Engineer: This site on TsaE, a bacterial tRNA threonylcarbamoyladenosine biosynthesis protein, mixes aromatic and aliphatic side chains with charged ones, mostly acidic. How does a 64-residue minibinder cover the greasy parts while accommodating the charges?

The target: MTVAPHTGQIVESGAPAPAEPAEPVEPIEPARHFTWRSEDDTAAFASRLAAQPQLANAFVTLHGDLGAGKTTLVRHLLRALGVQGRIKSPTYAVVEPHDAPGLAPHPLVWHFDFYRFDDPREWEDAGFRDIFANPGLKLAEWPEKAAALTPPADLAIHIEAIDDTTRTITVHAHTADGRQMLQGL

The starting binder: MSELERIKAKIRKKLDEIDEALQEIIEIAKENSKDGDLKKLWIKSMEPYVDVYFAQDKLARIGQ

Structure prediction before any mutation:
């Protein structure tokens, strides 16, 4: 090399400093912000998300207080994905599967609600590992309660109620698939 | 409908009946899941509920 690093040469890189020589003090992951002023806005957001091809094998987490709108978003998303009939929320089973024709070729959505989770060690053998090992969309409300059992999310959606009809939304992307989906929102 | 499809439909009907029974089992277990072994019963009832879904999926793929 022979070396040398010397760089300067040309060689490498020489790299002058990277194209962005100063990075932010903290790494910044991509995020986008939305305001929903009615349930129609929630439904429109759900339709845009449902149209993203990367959703078919994604993990999406939903964050916000009780009543913020997490379950409302899930219902609109499942409808946009072609789920028919009454949409049953996971009240007894923590998890509810849905057949969603809009997610071909594996039209599978697993809706988790971890609100009542307490000790993740007791839940290790409840079958969730198999769900995450298989294709399909996984949606989790209260994901912080089960963080030890779940992979990193592709998208994390934070919903804050401002008043009875208005929500502020922040969507973080944590993976390449998540970033592509975020771009299409 | 083909003979394969007719037999698959009969088997699927049985799996659907098992799914409904497992939902009832989970409900009973949850309503009694205060702590200890009763809570473990509720937690463990999730696994067969998930397993029936995967059985239905595997059945659907036969002949595909």
């Amino acid at each position: 090399m022979t070396v040398a690093p010397h760089t300067g040469q040309i060689v490498e890189s020489g790299a002058p400093a990277p194209a962005e020589p100063a990075e932010p003090v903290e790494p910044i992951e991509p995020a986008r912000h939305f305001t929903w002023r009615s349930e129609d806005d929630t439904a429109a957001f759900a339709s845009r998300l449902a149209a993203q091809p990367q959703l078919a094998n994604a993990f999406v987490t939903l964050h916000g207080d009780l009543g913020a709108g997490k379950t409302t978003l899930v219902r609109h998303l499942l409808r946009a994905l072609g789920v028919q009939g009454r949409i049953k929320s996971p009240t007894y089973a923590v998890v509810e599967p849905h057949d969603a024709p809009g997610l071909a070729p594996h039209p599978l959505v697993w809706h988790f609600d971890f609100y009542r989770f307490d000790d993740p060690r007791e839940w290790e053998d409840a079958g969730f590992r198999d769900i995450f090992a298989n294709p399909g969309l996984k949606l989790a409300e209260w994901p912080e309660k089960a963080a030890a059992l779940t992979p990193p999310a592709d998208l994390a959606i934070h919903i804050e109620a401002i008043d009875d009809t208005t929500r502020t939304i922040t969507v973080h992307a944590h993976t390449a698939d998540g970033r592509q989906m975020l771009q299409g929102l | 409908m083909s003979e394969l499809e007719r037999i698959k439909a009969k088997i699927r009907k049985k799996l659907d009946e098992i799914d409904e029974a497992l939902q009832e089992i989970i409900e009973i277990a949850k309503e009694n899941s205060k702590d200890g072994d009763l809570k473990k019963l509720w937690i463990k009832s999730m696994e067969p509920y998930v397993d029936v879904y995967f059985a239905q999926d595997k059945l659907a793929r036969i002949g595909q």

Analyst: The structures and outcomes here are all computed, not measured. Each variant is compared with the incumbent, the best design so far. Residues numbered above 64 are the target's, and the others we discuss are the binder's.

Engineer: How should I43R/E47K rank against the starting design?

Analyst: About level in predicted binding, so the start stays. Arg43 keeps isoleucine's packing and adds salt bridges to target Asp118 and Glu122, while Lys47 pairs with Asp130. Binder Lys39 loses its own bridge to Glu122, which may offset those gains.

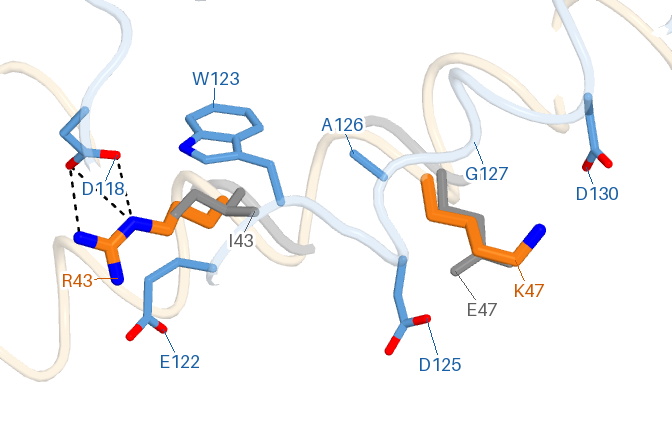
I43R/E47K near target Asp118, Glu122 and Asp130, with old side chains gray, new ones orange and target residues blue. Only one of the repeated predictions is pictured each time, with dashes for its possible hydrogen bonds; a bond that most other predictions lack is treated as absent in the text.

Engineer: Is E27M/K30D/I43Y neutral for binding?

Analyst: No, it is predicted to be detrimental. Glu27 and Lys30 rest against target Tyr92, and Ile43 against Glu122 and Trp123. The variant cannot be placed reliably, so its contacts offer no explanation.

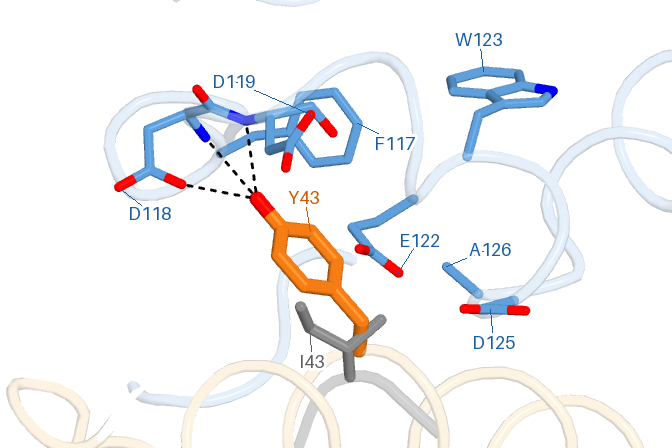
I43Y beside target Phe117, Glu122 and Trp123.

Engineer: Is E47K/F54L likely to strengthen binding?

Analyst: Yes, the prediction favors it, and it becomes the incumbent. Lys47, like the glutamate before it, only grazes the target. Leu54 keeps just Trp110 of phenylalanine's four partners. Removing a negative charge near target Asp125 and Asp130 may help, but neither mutation is tested alone.

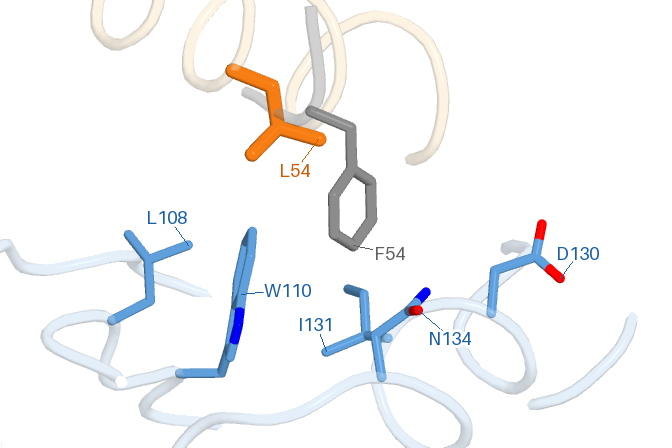
F54L near target Trp110, Asp130, Ile131 and Asn134.

Engineer: Does I26K/L54R make this a weaker binder?

Analyst: Yes, far weaker as modelled, with no dependable pose. Ile26 covers target Tyr92 and Ala93, and Leu54 meets Trp110. Putting charges into both hydrophobic contacts plausibly costs too much in lost hydration.

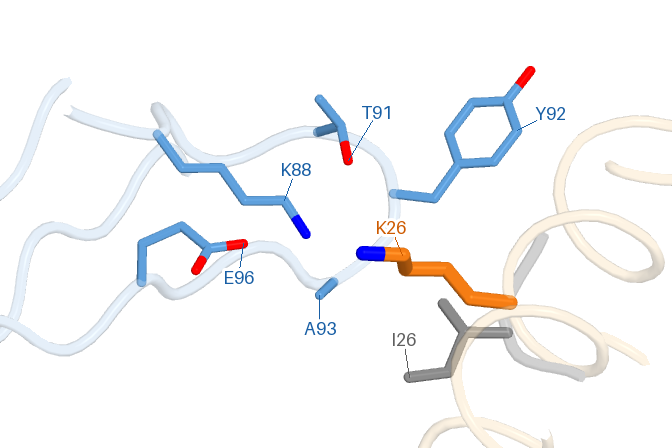
I26K near target Lys88, Tyr92 and Ala93, with the variant laid onto the earlier design's pose.

Engineer: Can you tell me whether K30Y/L54F weakens binding?

Analyst: It is predicted to strengthen it, in fact, and both mutations carry forward. In the first helix, Tyr30 lies against target Tyr92 and Arg116 as lysine did, but offers a broad ring and no positive charge to repel the arginine. The restored Phe54 reaches Leu108 as well as Trp110. Either could contribute.

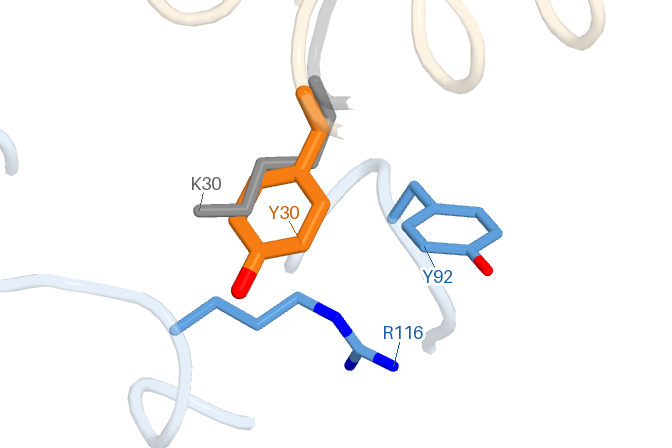
K30Y with target Tyr92 and Arg116.

Engineer: True or false: K44E/M46V/V50N and the incumbent bind about equally.

Analyst: False; the variant is expected to bind worse. Met46, in the second helix, touches target Ala93, Val94, Phe117, Ala126 and Phe128, whereas the shorter valine meets only Trp123. Asn50 puts a polar amide against Trp110, and Glu44 loses lysine's faint contact with Asp125. Poorer hydrophobic packing is a plausible cause.

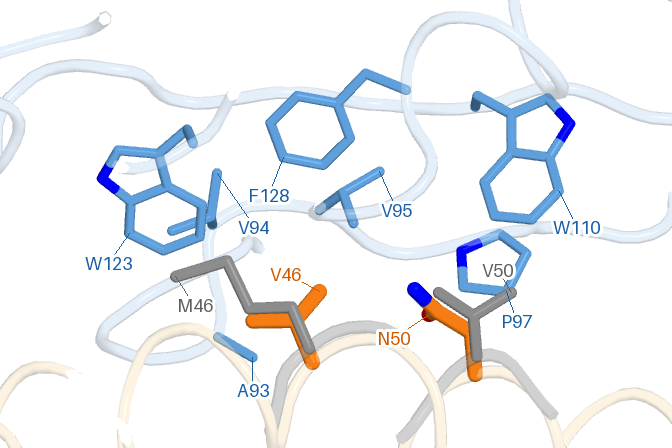
M46V/V50N among target Val94, Trp110, Trp123 and Phe128.

Engineer: Where does Y30P/Y53I rank?

Analyst: Below the incumbent in computed binding, and the pose shifts. Ile53 adds target Leu108 and Trp110 to its Pro97 contact, but Pro30 loses Arg116, and binder Ile26 and Glu27 come off Tyr92. Proline lacks a backbone hydrogen-bond donor and may distort the first helix.

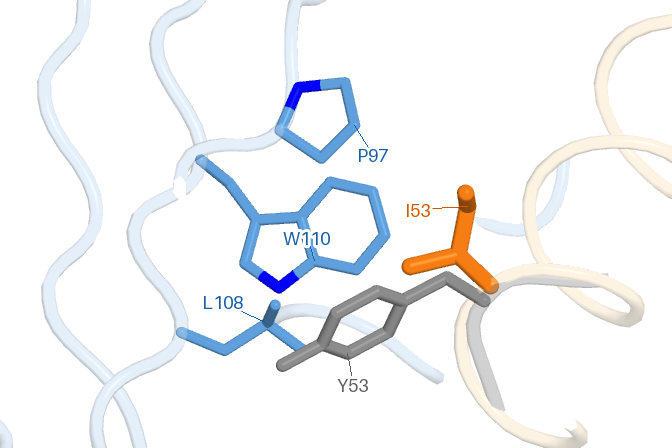
Y53I near target Pro97, Leu108 and Trp110, with the old binder laid onto the new pose.

Engineer: Is I26L/K39R/K47I a neutral change?

Analyst: No, it is modelled as beneficial, and this becomes the incumbent. Leu26 keeps target Tyr92 and Ala93. Arg39 retains lysine's salt bridges to Asp118 and Glu122 and adds a hydrogen bond to the Arg116 backbone, as suits a guanidinium group with several donors. Ile47 settles against Phe128, where lysine hardly reached the target. The credit belongs to the set.

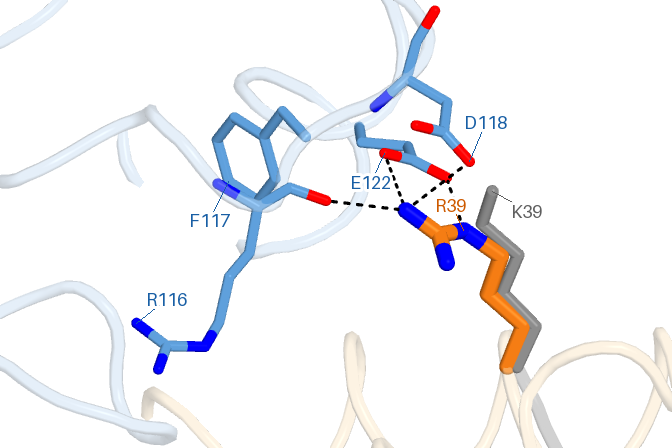
K39R with target Arg116, Asp118 and Glu122.

Engineer: Is M46D/Y53V likely to tighten binding?

Analyst: No, it is predicted to weaken it greatly. Asp46 hydrogen-bonds to the backbone of target Val94 and Val95 but gives up methionine's contacts with Phe117 and Phe128. Val53 keeps Pro97 and loses tyrosine's bond to the Asp99 backbone. The new bonds probably cannot repay placing a carboxylate in such greasy surroundings.

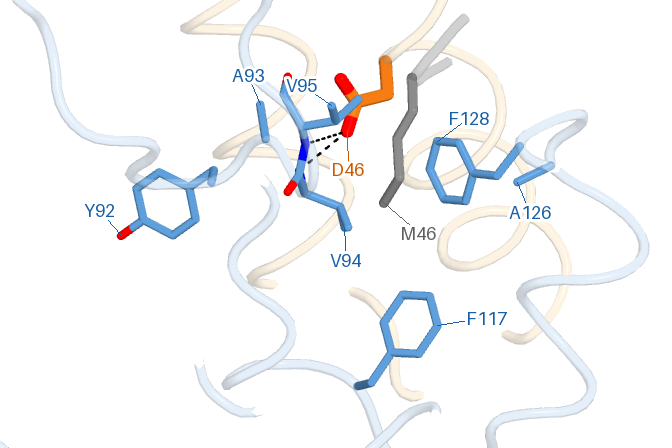
M46D among target Val94, Val95, Phe117 and Phe128.

Engineer: Does L26F/R39K/Y53W give a weaker binder?

Analyst: Yes, weaker by prediction. Phe26 keeps leucine's partners, and Trp53 spreads over target Pro97, His98, Asp99 and Leu108. However, Lys39 loses the bond to the Arg116 backbone, and binder Met46 leaves Phe117. Those losses may outweigh the extra coverage.

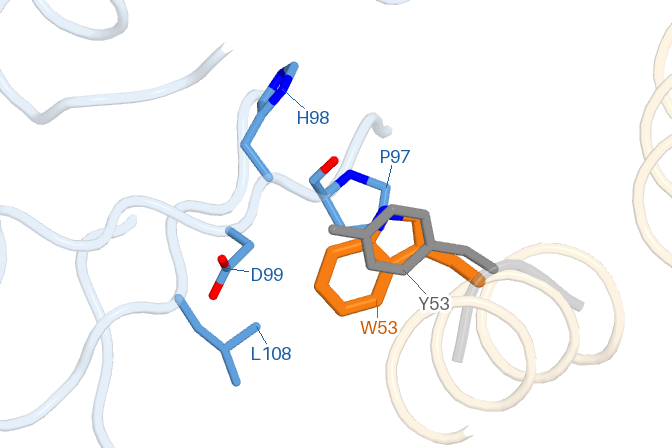
Y53W beside target Pro97, His98, Asp99 and Leu108.

Engineer: I wonder whether L26F/Y30F weakens binding.

Analyst: It does, as modelled. Both phenylalanines keep their predecessors' partners among target Tyr92, Ala93 and Arg116, so the local contacts don't explain it. Extra bulk at binder position 26 or the missing hydroxyl at 30 could matter.

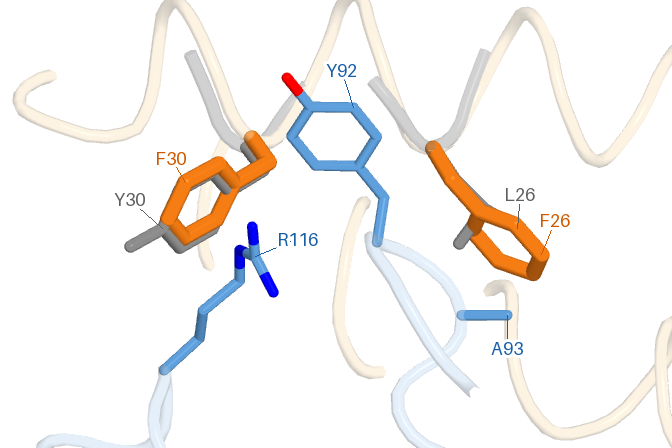
L26F/Y30F with target Tyr92, Ala93 and Arg116.

Engineer: Claim: I43V/Y53I binds about as well as the incumbent. True or false?

Analyst: True in the predictions, and the incumbent stays. Val43 loses target Phe117 but keeps Glu122, Asp125 and Ala126. Ile53 trades the Asp99 backbone bond for contact with Trp110, and binder Val50 gains Phe128 and Ile131. The gains and losses may cancel.

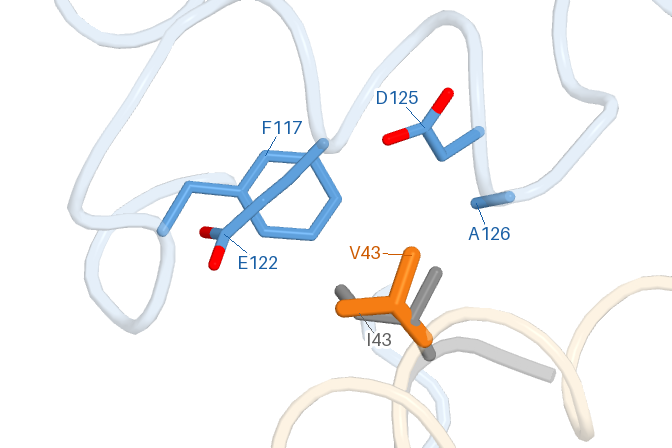
I43V near target Phe117, Glu122, Asp125 and Ala126.

Engineer: How does R39K/I43V rank against the incumbent?

Analyst: Below it in predicted binding. Val43 again loses target Phe117, and Lys39 keeps both salt bridges but not the Arg116 backbone bond. Since valine is tolerated in the previous variant, suspicion falls on losing arginine, although Ile53 might have masked a cost there.

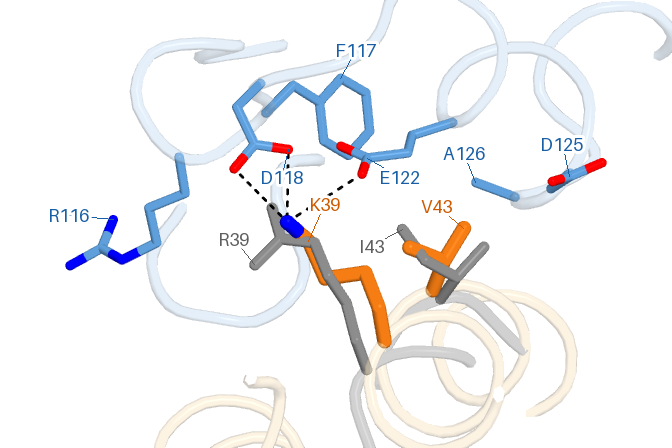
R39K/I43V with target Arg116, Phe117, Asp118 and Glu122.

Engineer: Is L26V/E31D neutral as far as binding goes?

Analyst: No, the computed effect is detrimental. Val26 still meets target Tyr92 and Ala93. Glu31 both hydrogen-bonds to Tyr92 and leans on it, while Asp31 scarcely reaches it. Both mutations keep the chemistry and shorten the side chain, which suggests that reach matters here.

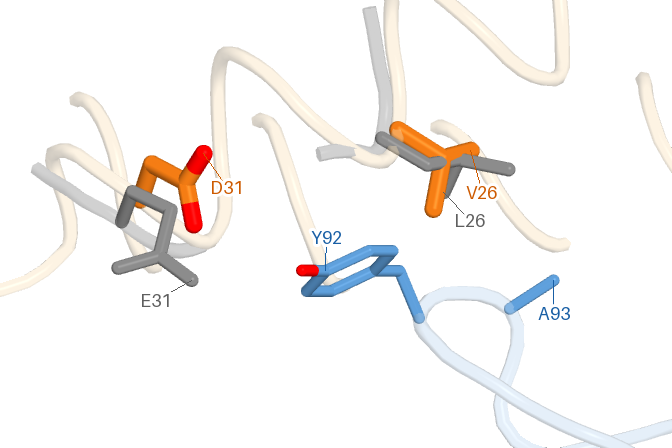
L26V/E31D beside target Tyr92 and Ala93.

Engineer: Should we expect E31D/I43W/I47T to strengthen binding?

Analyst: No, it is expected to weaken it sharply. Asp31 again loses the bond to target Tyr92. Trp43 keeps Phe117 and Glu122 but drops Asp125 and Ala126, and Thr47 exchanges packing against Phe128 for a bond to the Ala126 backbone. The fit probably suffers along both helices.

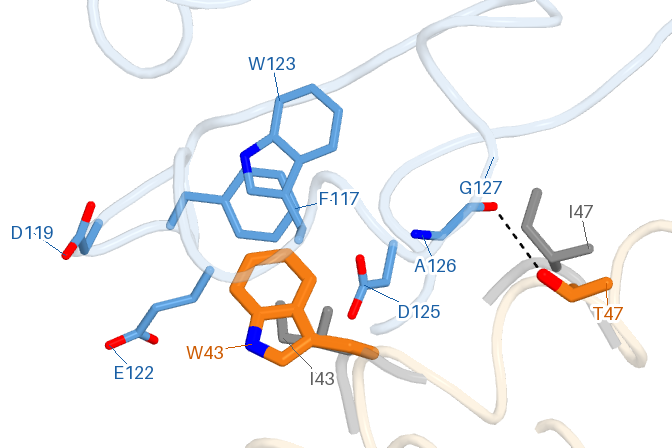
I43W/I47T among target Phe117, Glu122, Ala126 and Phe128.

Engineer: Does Y30K/R39K make the binder weaker?

Analyst: Yes, much weaker in the predictions. Lys30 still touches target Tyr92 and Arg116, and even bonds to the Arg116 backbone, which Lys39 no longer does. Binder Leu26 also comes off Tyr92. Replacing a ring with a positive charge beside the target's arginine may compound the loss at position 39.

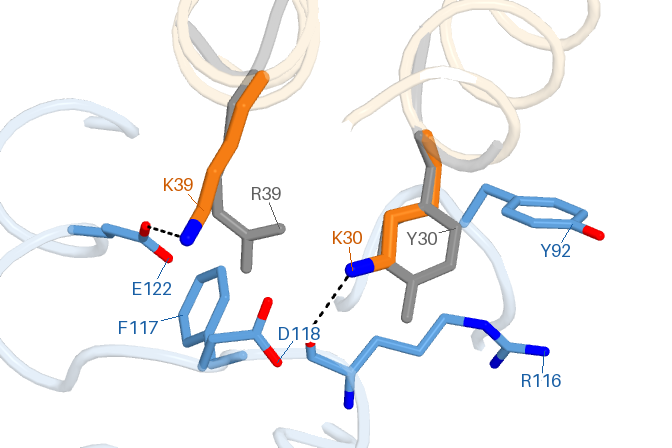
Y30K/R39K near target Tyr92, Arg116, Asp118 and Glu122.

Engineer: Which design is best overall?

Analyst: The one carrying I26L/K30Y/K39R/E47I relative to the start. It is predicted to bind far better than the starting design, with a confidently modelled interface.

Its sequence: MSELERIKAKIRKKLDEIDEALQEILEIAYENSKDGDLRKLWIKSMIPYVDVYFAQDKLARIGQ

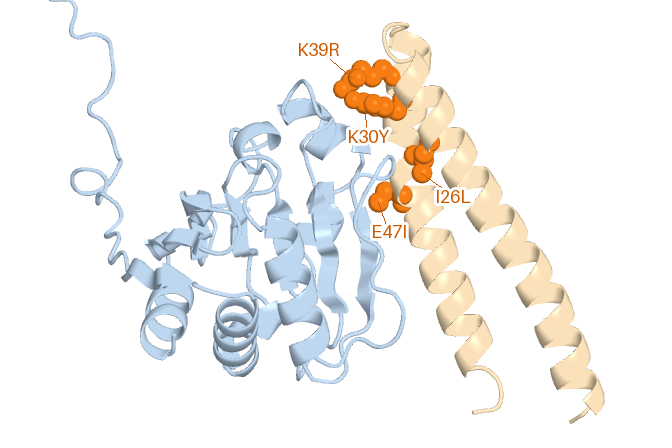
The whole final complex, with the target pale blue, the binder pale orange and the side chains of I26L/K30Y/K39R/E47I as orange spheres.

Engineer: What does this target want from a binder?

Analyst: Every variant combines mutations, so preferences at single positions are inferences. On the first helix, the predictions favor surrounding target Tyr92 with a medium aliphatic side chain at 26, tyrosine at 30 and a glutamate long enough to hydrogen-bond at 31.

On the second helix, they favor arginine at 39, which engages both the target's acidic pair, Asp118 and Glu122, and the nearby backbone. Trp42, never varied, joins Ile43, Met46 and Ile47 in a hydrophobic core over target Val94, Phe117 and Phe128. Further along, Tyr49, also unvaried, bonds to Lys88 and Glu96, while Val50, Tyr53 and Phe54 cover Pro97, Leu108 and Trp110. Valine at 43 with isoleucine at 53 is tolerated.

The predictions disfavor variants that put charges at the hydrophobic positions 26, 46 or 54, proline at 30, or large rings at 26 or 43, and those that shorten 31 or 46. They favor keeping the hydrophobic core filled, with polar contacts around its edge.